# Reading a Minibinder Interface on a Phage Head-Tail Adaptor, Mutation by Mutation

The target is a phage head-tail adaptor protein from Liquorilactobacillus, possibly one domain of it. Such proteins help join a phage's head to its tail. The binder is an 86-residue helical minibinder. Structures and outcomes alike are computed, not measured: the binding effects described here are plausible, but they remain predictions.

Target sequence: MKTYQPYQLTKNCELGTIKSTTNKFTGVSLPGGFVKTKTAHYVPLKRTKAQKYSLLGTTLEHTIEIVIQHQDLTDIDVAHINGADYDIIDNSPDDSSEYITYDILTLKKIEKVGGKSG

Starting binder sequence: SEHQELDVMFMEIMDAAPDDMPDADREDIGEVFKELMEKNERHRLRRLRRARRLVRRLKRRFAHRSRELRRLLNRLERRVERRIAQ

The predicted pose of the binder on its target:
Amino acid sequence: MKTYQPYQLTKNCELGTIKSTTNKFTGVSLPGGFVKTKTAHYVPLKRTKAQKYSLLGTTLEHTIEIVIQHQDLTDIDVAHINGADYDIIDNSPDDSSEYITYDILTLKKIEKVGGKSG
Amino acid sequence: SEHQELDVMFMEIMDAAPDDMPDADREDIGEVFKELMEKNERHRLRRLRRARRLVRRLKRRFAHRSRELRRLLNRLERRVERRIAQ
């Protein structure tokens, strides 16, 4: 049973999405960049060694978890942390009962292949 | 409840903090609230006096950046001083 206090959420990230852009003259859509909707305060969750081993070979193996205060994530599917973009692949509400509740986000880094042309 | 009031106060301070506040200073804010919520009486005055020093340092570093942040840090300091007097 996980219990969180707001004062643990001392780190900042940006929540939003990645938007494509469309050239109005050609109609071609190009991938854009991260577009911020809001800032969120968070704390990373640590995984035990046993938890890490249980994830080997699954889709969750290379993911991280963060805790944010419960909030509306409509149209938000990316977290921007320390210059990197992460897909929000799962959002699990913390079931604590009181005035402030929490969401646990599972994040998978969006990899940019290094050979992207300049 | 008091726990809820502290939770709200923490979030207000974090929202008012400038975007370029270093992580160490953000962690110090968290530490002050951790001490305010601590129920263990062992070393209570030492812990609260440390929390007061952290708030005073945070005020010196950041209170001039924002009227709202200054107000919140003053309120936080008063809360810590009340606990010391108890």
């Amino acid at each position: 049973m996980k219990t969180y206090q707001p004062y643990q959420l001392t780190k900042n990230c940006e929540l939003g999405t990645i938007k494509s852009t469309t050239n109005k003259f050609t109609g071609v859509s190009l991938p854009g960049g991260f577009v911020k909707t809001k800032t969120a305060h968070y704390v990373p969750l640590k995984r035990t060694k046993a938890q890490k081993y249980s994830l080997l070979g699954t889709t969750l193996e290379h993911t991280i978890e963060i805790v944010i205060q419960h909030q509306d994530l409509t149209d938000i599917d990316v977290a921007h942390i320390n210059g990197a973009d992460y897909d929000i692949i799962d959002n699990s509400p913390d079931d604590s009962s009181e005035y402030i509740t929490y969401d646990i986000l599972t994040l998978k880094k969006i990899e940019k292949v290094g050979g992207k042309s300049g | 409840s008091e726990h809820q009031e502290l939770d709200v106060m923490f979030m207000e301070i974090m929202d008012a903090a400038p975007d370029d506040m270093p992580d160490a200073d953000r962690e110090d804010i968290g530490e002050v609230f951790k001490e305010l919520m601590e129920k263990n009486e062992r070393h209570r005055l030492r812990r609260l006096r440390r929390a007061r020093r952290l708030v005073r340092r945070l005020k010196r570093r950041f209170a001039h950046r924002s009227r709202e942040l200054r107000r919140l840090l003053n309120r936080l300091e008063r809360r810590v001083e009340r606990r010391i007097a108890q």

The site on the target brings together a short helix with Pro6 and Tyr7, the loop residues Leu9 and Thr10, His41 on a strand, and a second loop with Tyr99 and Ile100. It is largely nonpolar and aromatic, with some polar groups. The binder covers it with its first two helices. In the starting model, binder Phe10 lies against Pro6, Tyr7 and Leu9, Met14 meets Thr10 and His41, and Phe33, Lys34 and Met37 from helix 2 gather around Tyr7.

Each trial changes the current lead, the best design so far. A mutation such as D19E turns Asp19 into Glu.

## 1. M9F and D19E

Q: Met9 is in the binder's first helix and Asp19 in the loop after it. What happens when they become Phe and Glu together?

A: The predicted effect is strongly positive, and the pair becomes the current lead. Neither original residue has a steady contact with the target. Phe9 has none either, while Glu19 forms a salt bridge with target Lys36, a natural match of opposite charges. Nearby, binder Met11 now reaches Leu9, and Asp7 loses Ile100. Because the mutations arrive together, the gain can't be assigned to either.

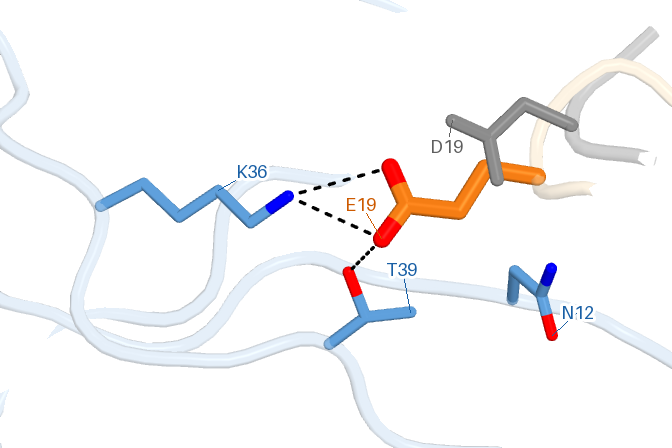
Close-up of D19E near target residues Asn12, Lys36 and Thr39, with the old side chain gray, the new one orange and the target blue. Dashes in these pictures mark polar contacts in a single prediction; some don't hold up in repeat predictions, and the text doesn't count them.

## 2. F33R

Q: Phe33 sits in the binder's second helix. What does Arg do in its place?

A: This mutation is expected to hurt badly, so the current lead stays. Phe33 rests against target Tyr7, one aromatic ring near another. With Arg33 the model no longer settles on a reliable placement, so no new contacts can be read. A likely reason is that a charged side chain is a poor substitute for a nonpolar ring here.

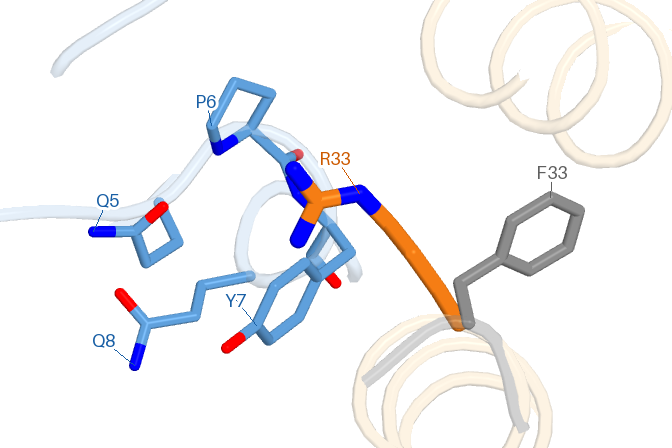
Close-up of F33R, laid onto the earlier design's pose, with target residues Gln5, Pro6, Tyr7 and Gln8.

## 3. F10Y and E19D

Q: Phe10 is in helix 1, and Glu19 is in the loop. What if Phe10 becomes Tyr while Glu19 returns to Asp?

A: The predicted effect is strongly negative, and the lead is unchanged. Phe10 touches Pro6, Tyr7, Leu9 and Thr10 on the target, and Glu19 pairs with Lys36. Neither set of contacts can be traced in the variant, whose pose is uncertain. Tyr's added hydroxyl may suit this mostly nonpolar spot poorly, but the trial doesn't separate the two mutations.

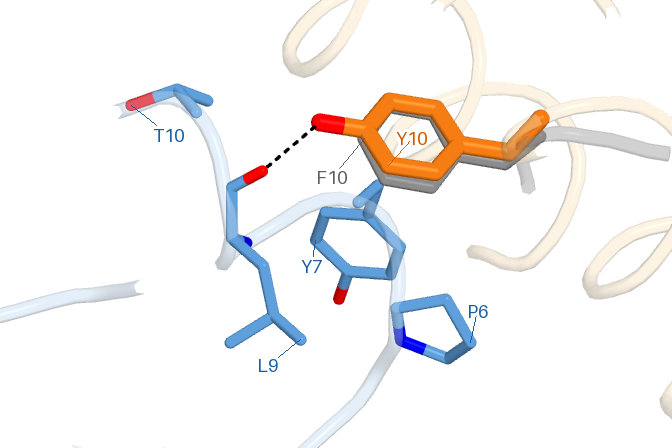
Close-up of F10Y with target residues Pro6, Tyr7, Leu9 and Thr10.

## 4. F10L

Q: Leu is nonpolar like Phe, but has no ring. Can it serve at position 10?

A: Not according to the model, which expects it to hurt a great deal; the current lead holds. Phe10's four neighbors are again Pro6, Tyr7, Leu9 and Thr10, and the variant gives no dependable view of what Leu10 would touch. Since Leu is also nonpolar, the loss suggests that the size or aromatic character of Phe matters here.

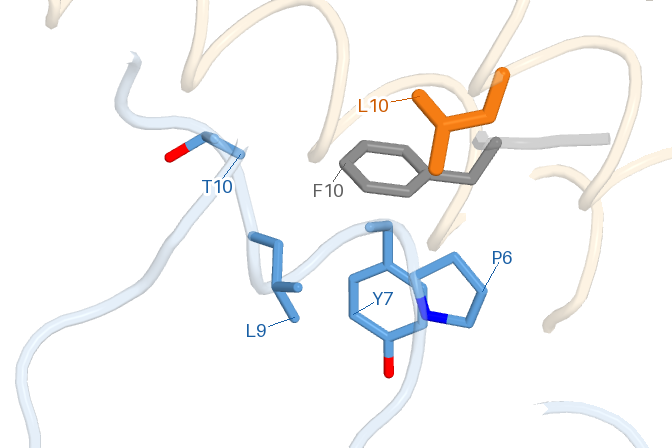
Close-up of F10L with target residues Pro6, Tyr7, Leu9 and Thr10.

## 5. F10Q

Q: What about Gln at position 10, a polar side chain with no ring?

A: Here too the predicted effect is strongly negative, and the lead stays as it is. The same contacts with Pro6, Tyr7, Leu9 and Thr10 are at stake, and the model finds no trustworthy arrangement to replace them. Gln lacks the aromatic ring and brings an amide that probably gains little beside Pro6 and Leu9.

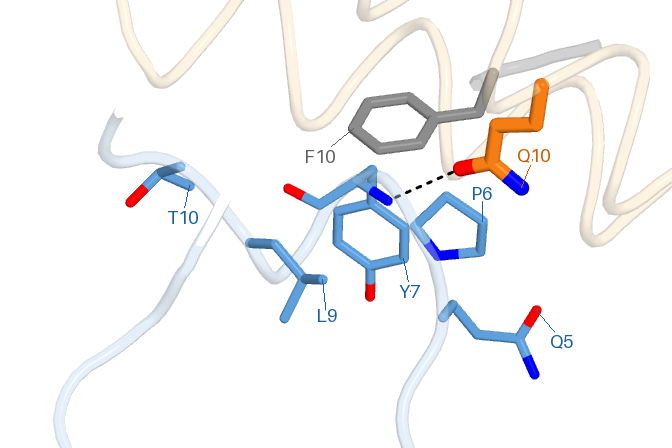
Close-up of F10Q with target residues Gln5, Pro6, Tyr7, Leu9 and Thr10.

## 6. V8E and E19P

Q: Val8 lies in helix 1, and Glu19 in the loop. How does the design respond to Glu at 8 and Pro at 19?

A: Together they are expected to hurt severely, so neither is kept. Val8 had lain against target Ile100, whereas Glu8 makes only slight contact with Tyr99. Pro19 can't keep the salt bridge to Lys36 and just grazes Asn12. Phe10 also loses Leu9, and Arg26 its hydrogen bond to the backbone of Thr10. New hydrogen bonds from His3 to Gln5 and from the backbone of Gln4 to Tyr99 don't make up for this. Swapping nonpolar Val for a charge beside Ile100 may contribute, but the two mutations remain entangled.

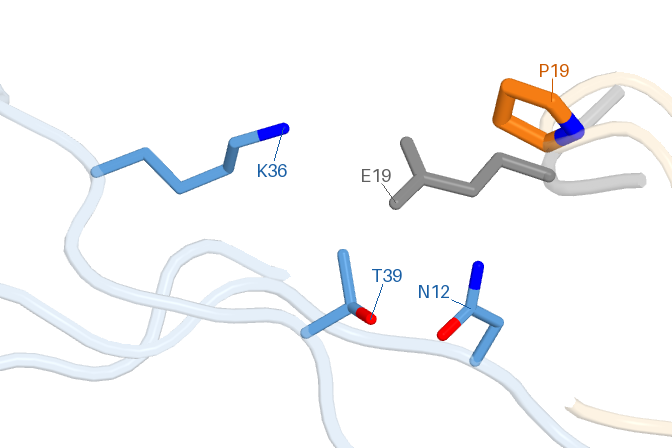
Close-up of E19P with target residues Asn12, Lys36 and Thr39.

## 7. D7E

Q: Asp7 is in helix 1. What does Glu, with the same charge but a longer side chain, do there?

A: The predicted effect is positive, and D7E joins the current lead. Asp7 rests against target Pro6. Glu7 keeps that contact and adds a hydrogen bond to Tyr102. The extra length plausibly lets the acidic group reach this partner.

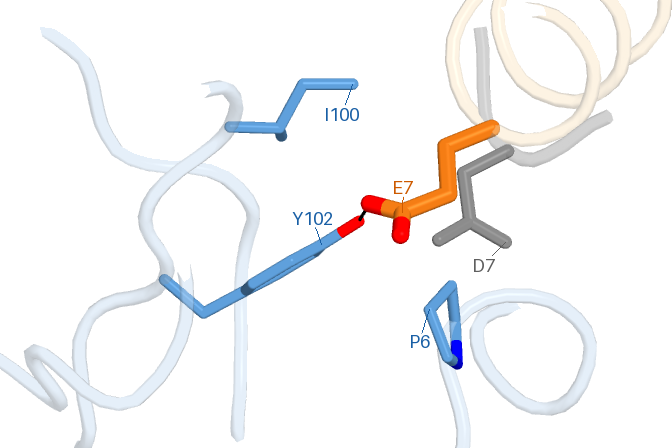
Close-up of D7E with target residues Pro6, Ile100 and Tyr102.

## 8. M11F

Q: Met11 is one helical turn beyond position 7. What changes when it becomes Phe?

A: This mutation is expected to help, and it is carried forward. Met11 touches Leu9 and Gln69 on the target; Phe11 keeps both and also meets His41 and Tyr102. A flat aromatic side chain seems well suited to this mix of nonpolar and ring-bearing neighbors. The backbone hydrogen bond from binder Met14 to His41 disappears, yet the overall prediction still improves.

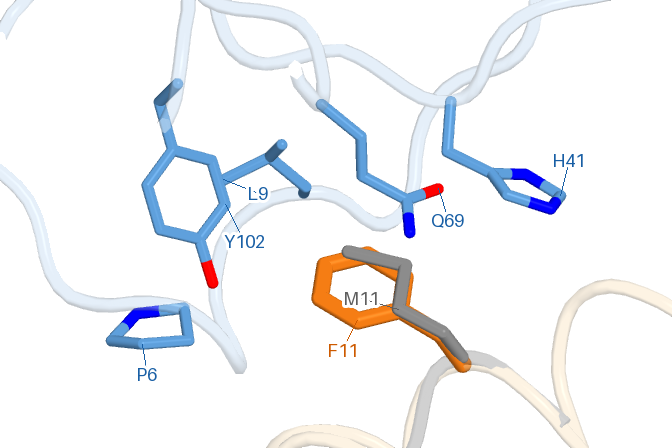
Close-up of M11F with target residues Pro6, Leu9, His41, Gln69 and Tyr102.

## 9. I29V

Q: Ile29 is in helix 2. Does trimming it to Val matter?

A: Hardly: the predicted effect is neutral, and the lead keeps Ile29. Neither side chain has a steady contact with the target. Met37 loses its contact with Tyr7, but that has no clear cost in the prediction. Ile and Val are both nonpolar and close in size, which fits the small response.

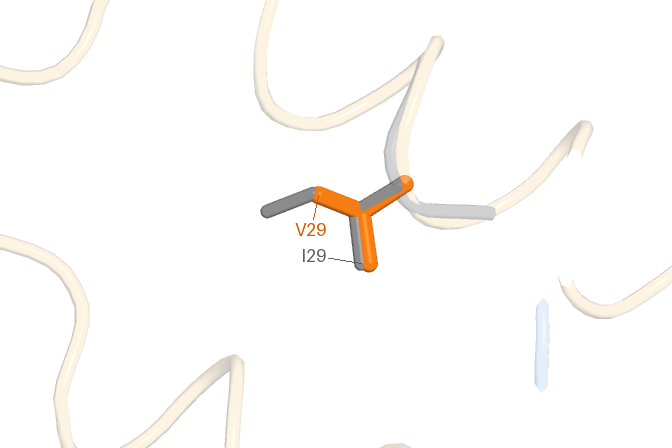
Close-up of I29V, where no target residue is close enough to be drawn.

## 10. M14H

Q: Met14 lies near the end of helix 1. How does His fare there?

A: It is expected to hurt greatly, and Met14 stays. Met14 packs against Thr10 and His41 on the target, but the model can't place the His variant with confidence. One plausible reading is that the flexible, nonpolar Met suits this spot better than a more polar ring.

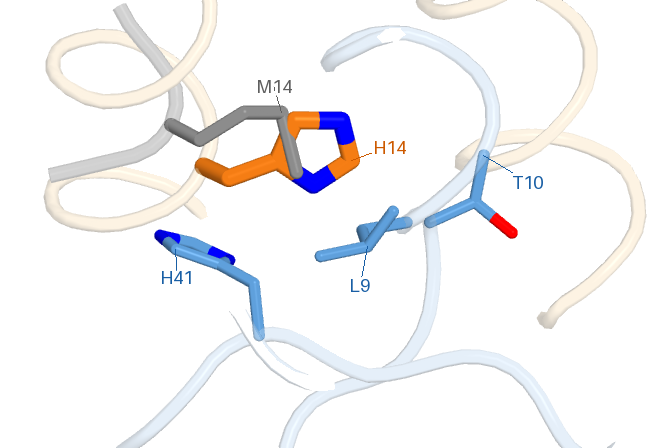
Close-up of M14H with target residues Leu9, Thr10 and His41.

## 11. Q4V

Q: Gln4 is near the start of helix 1. What if this polar residue becomes nonpolar Val?

A: The predicted effect is close to nil, so the current lead is kept. Gln4 and Val4 both rest against target Tyr99. The contact apparently doesn't depend on the amide of Gln.

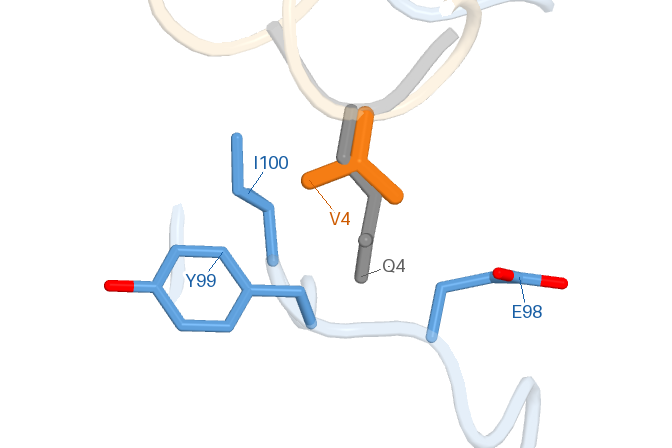
Close-up of Q4V with target residues Glu98, Tyr99 and Ile100.

## 12. G30F and K34M

Q: Gly30 and Lys34 are one turn apart in helix 2. What follows when they become Phe and Met?

A: A strongly negative effect is predicted, and both mutations are dropped. Gly30 only skims Tyr7 and Thr10, while Lys34 lies against Tyr7. No reliable pose emerges for the variant. Phe is far bulkier than Gly and may crowd the close approach of the helix, but the pair can't show which mutation does the harm.

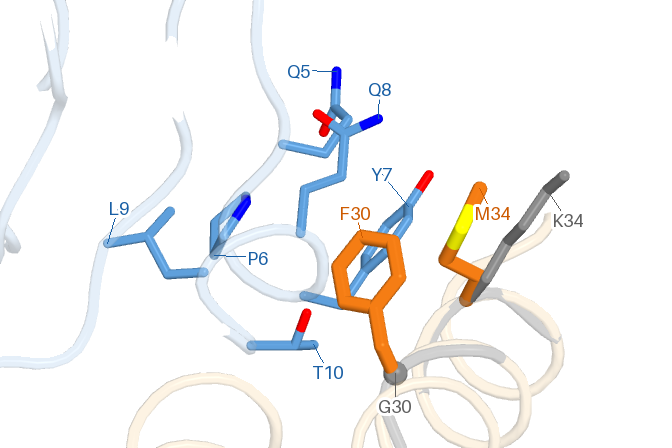
Close-up of G30F and K34M, laid onto the earlier design's pose, with target residues Gln5, Pro6, Tyr7, Gln8, Leu9 and Thr10.

## 13. Q4P and E19Q

Q: What if Gln4 becomes Pro in helix 1 while Glu19 becomes Gln in the loop?

A: The model sees no real difference, and the lead remains. Pro4 still packs against Tyr99, as Gln4 does. In the current lead Glu19 no longer has a steady partner, and Gln19 makes only a faint contact with Thr39. With so little altered at the interface, a flat result is unsurprising.

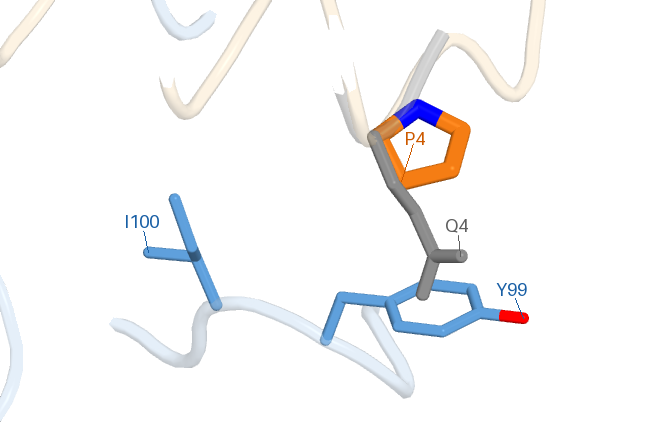
Close-up of Q4P with target residues Tyr99 and Ile100.

## 14. F10S

Q: Position 10 again: what does Ser, small and polar, do?

A: It is expected to hurt badly, so Phe10 stays. Phe10 still spans Pro6, Tyr7, Leu9 and Thr10, and the model offers no confident placement once Ser replaces it. Ser is probably too small to fill the space of the ring.

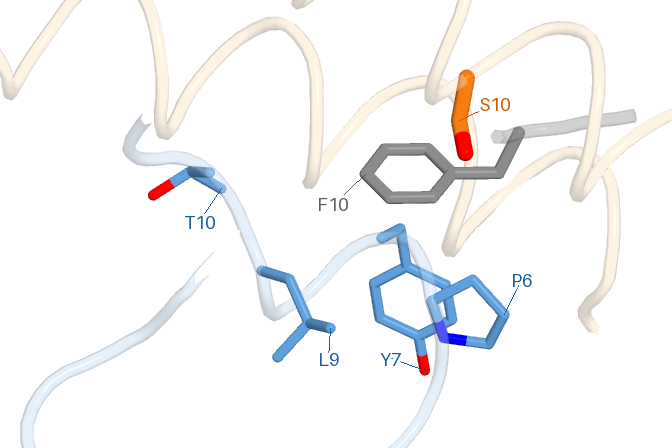
Close-up of F10S with target residues Pro6, Tyr7, Leu9 and Thr10.

## 15. K34R

Q: Lys34 is in helix 2. Does Arg, which keeps the positive charge, behave differently?

A: Barely, if at all, by this prediction, and the lead retains Lys34. Both side chains lie against target Tyr7, in keeping with their similar length and charge. Phe10 loses its contact with Thr10, without a clear penalty.

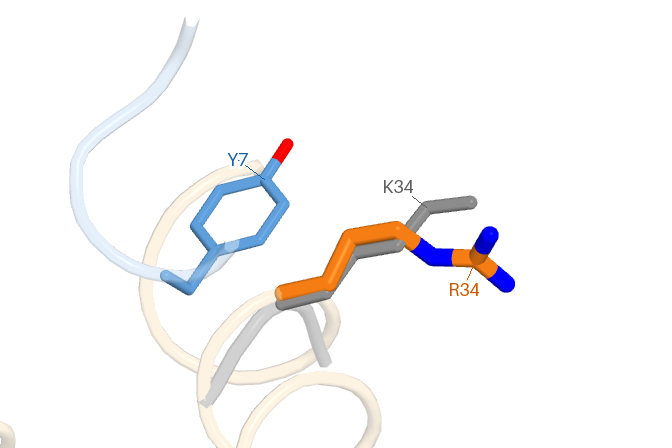
Close-up of K34R with target residue Tyr7.

## 16. E19D

Q: What happens when Glu19 alone goes back to Asp?

A: The predicted effect is about even, and Glu19 stays. Neither residue holds a steady contact with the target in this context. Both are acidic, so little changes chemically.

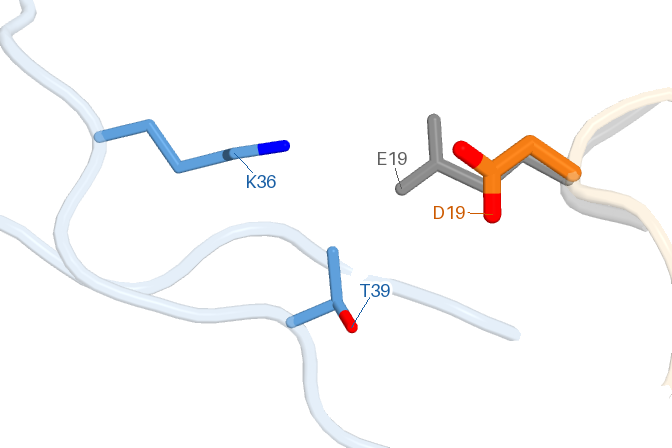
Close-up of E19D with target residues Lys36 and Thr39.

## 17. E19H

Q: And if Glu19 becomes His, losing its acidic group?

A: Again no meaningful change is predicted, and the current lead stands. His19, like Glu19, finds no steady partner on the target, which fits a position with little influence on binding.

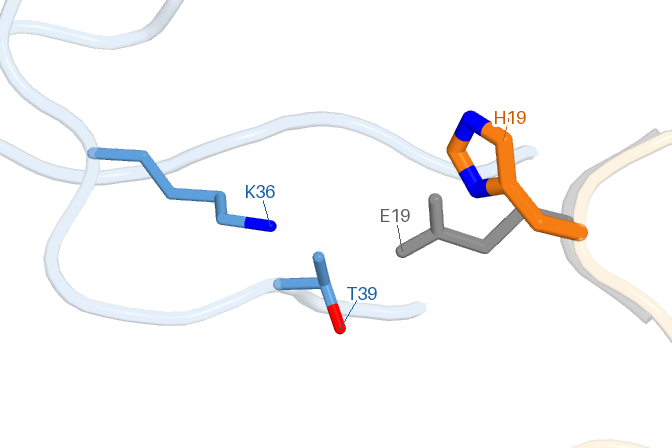
Close-up of E19H with target residues Lys36 and Thr39.

## The final design

The overall best is the lead that emerged from trial 8, carrying M9F, D19E, D7E and M11F. Its predicted binding is far better than that of the starting design, and its modelled interface is confident.

Final binder sequence: SEHQELEVFFFEIMDAAPEDMPDADREDIGEVFKELMEKNERHRLRRLRRARRLVRRLKRRFAHRSRELRRLLNRLERRVERRIAQ

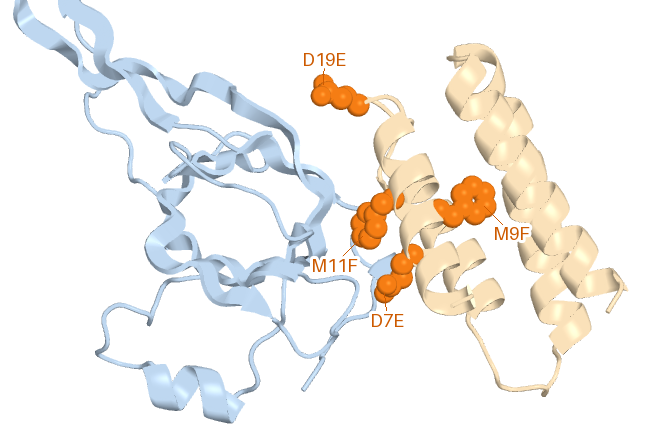
The whole final complex, with the target pale blue, the binder pale orange and the side chains that differ from the start shown as orange spheres.

## What this target wants from a binder

Q: Which positions carry the interface, and what does each need?

A: The predictions favor a nonpolar, aromatic face on helix 1. Position 10 is the most demanding: Phe fits against Pro6, Tyr7, Leu9 and Thr10, while Leu, Gln and Ser each fail, as does Tyr when paired with E19D. Position 11 favors Phe over Met, beside Leu9, His41, Gln69 and Tyr102. Position 14 favors Met over His, and position 7 favors Glu over the shorter Asp.

On helix 2, Lys or Arg at 34 serves equally well against Tyr7, and Arg26 hydrogen-bonds to the backbone of Thr10. Arg at 33 is best avoided.

Other positions are forgiving. Gln4 tolerates Val, and apparently Pro, against Tyr99. In the later lead, residue 19 accepts Asp or His with little change.

Some doubt remains. M9F was tried only alongside D19E, V8E only with E19P, and G30F only with K34M, so their separate effects are unknown. The safest course the predictions support is to keep Phe10 and Met14, and to avoid polar or undersized replacements there.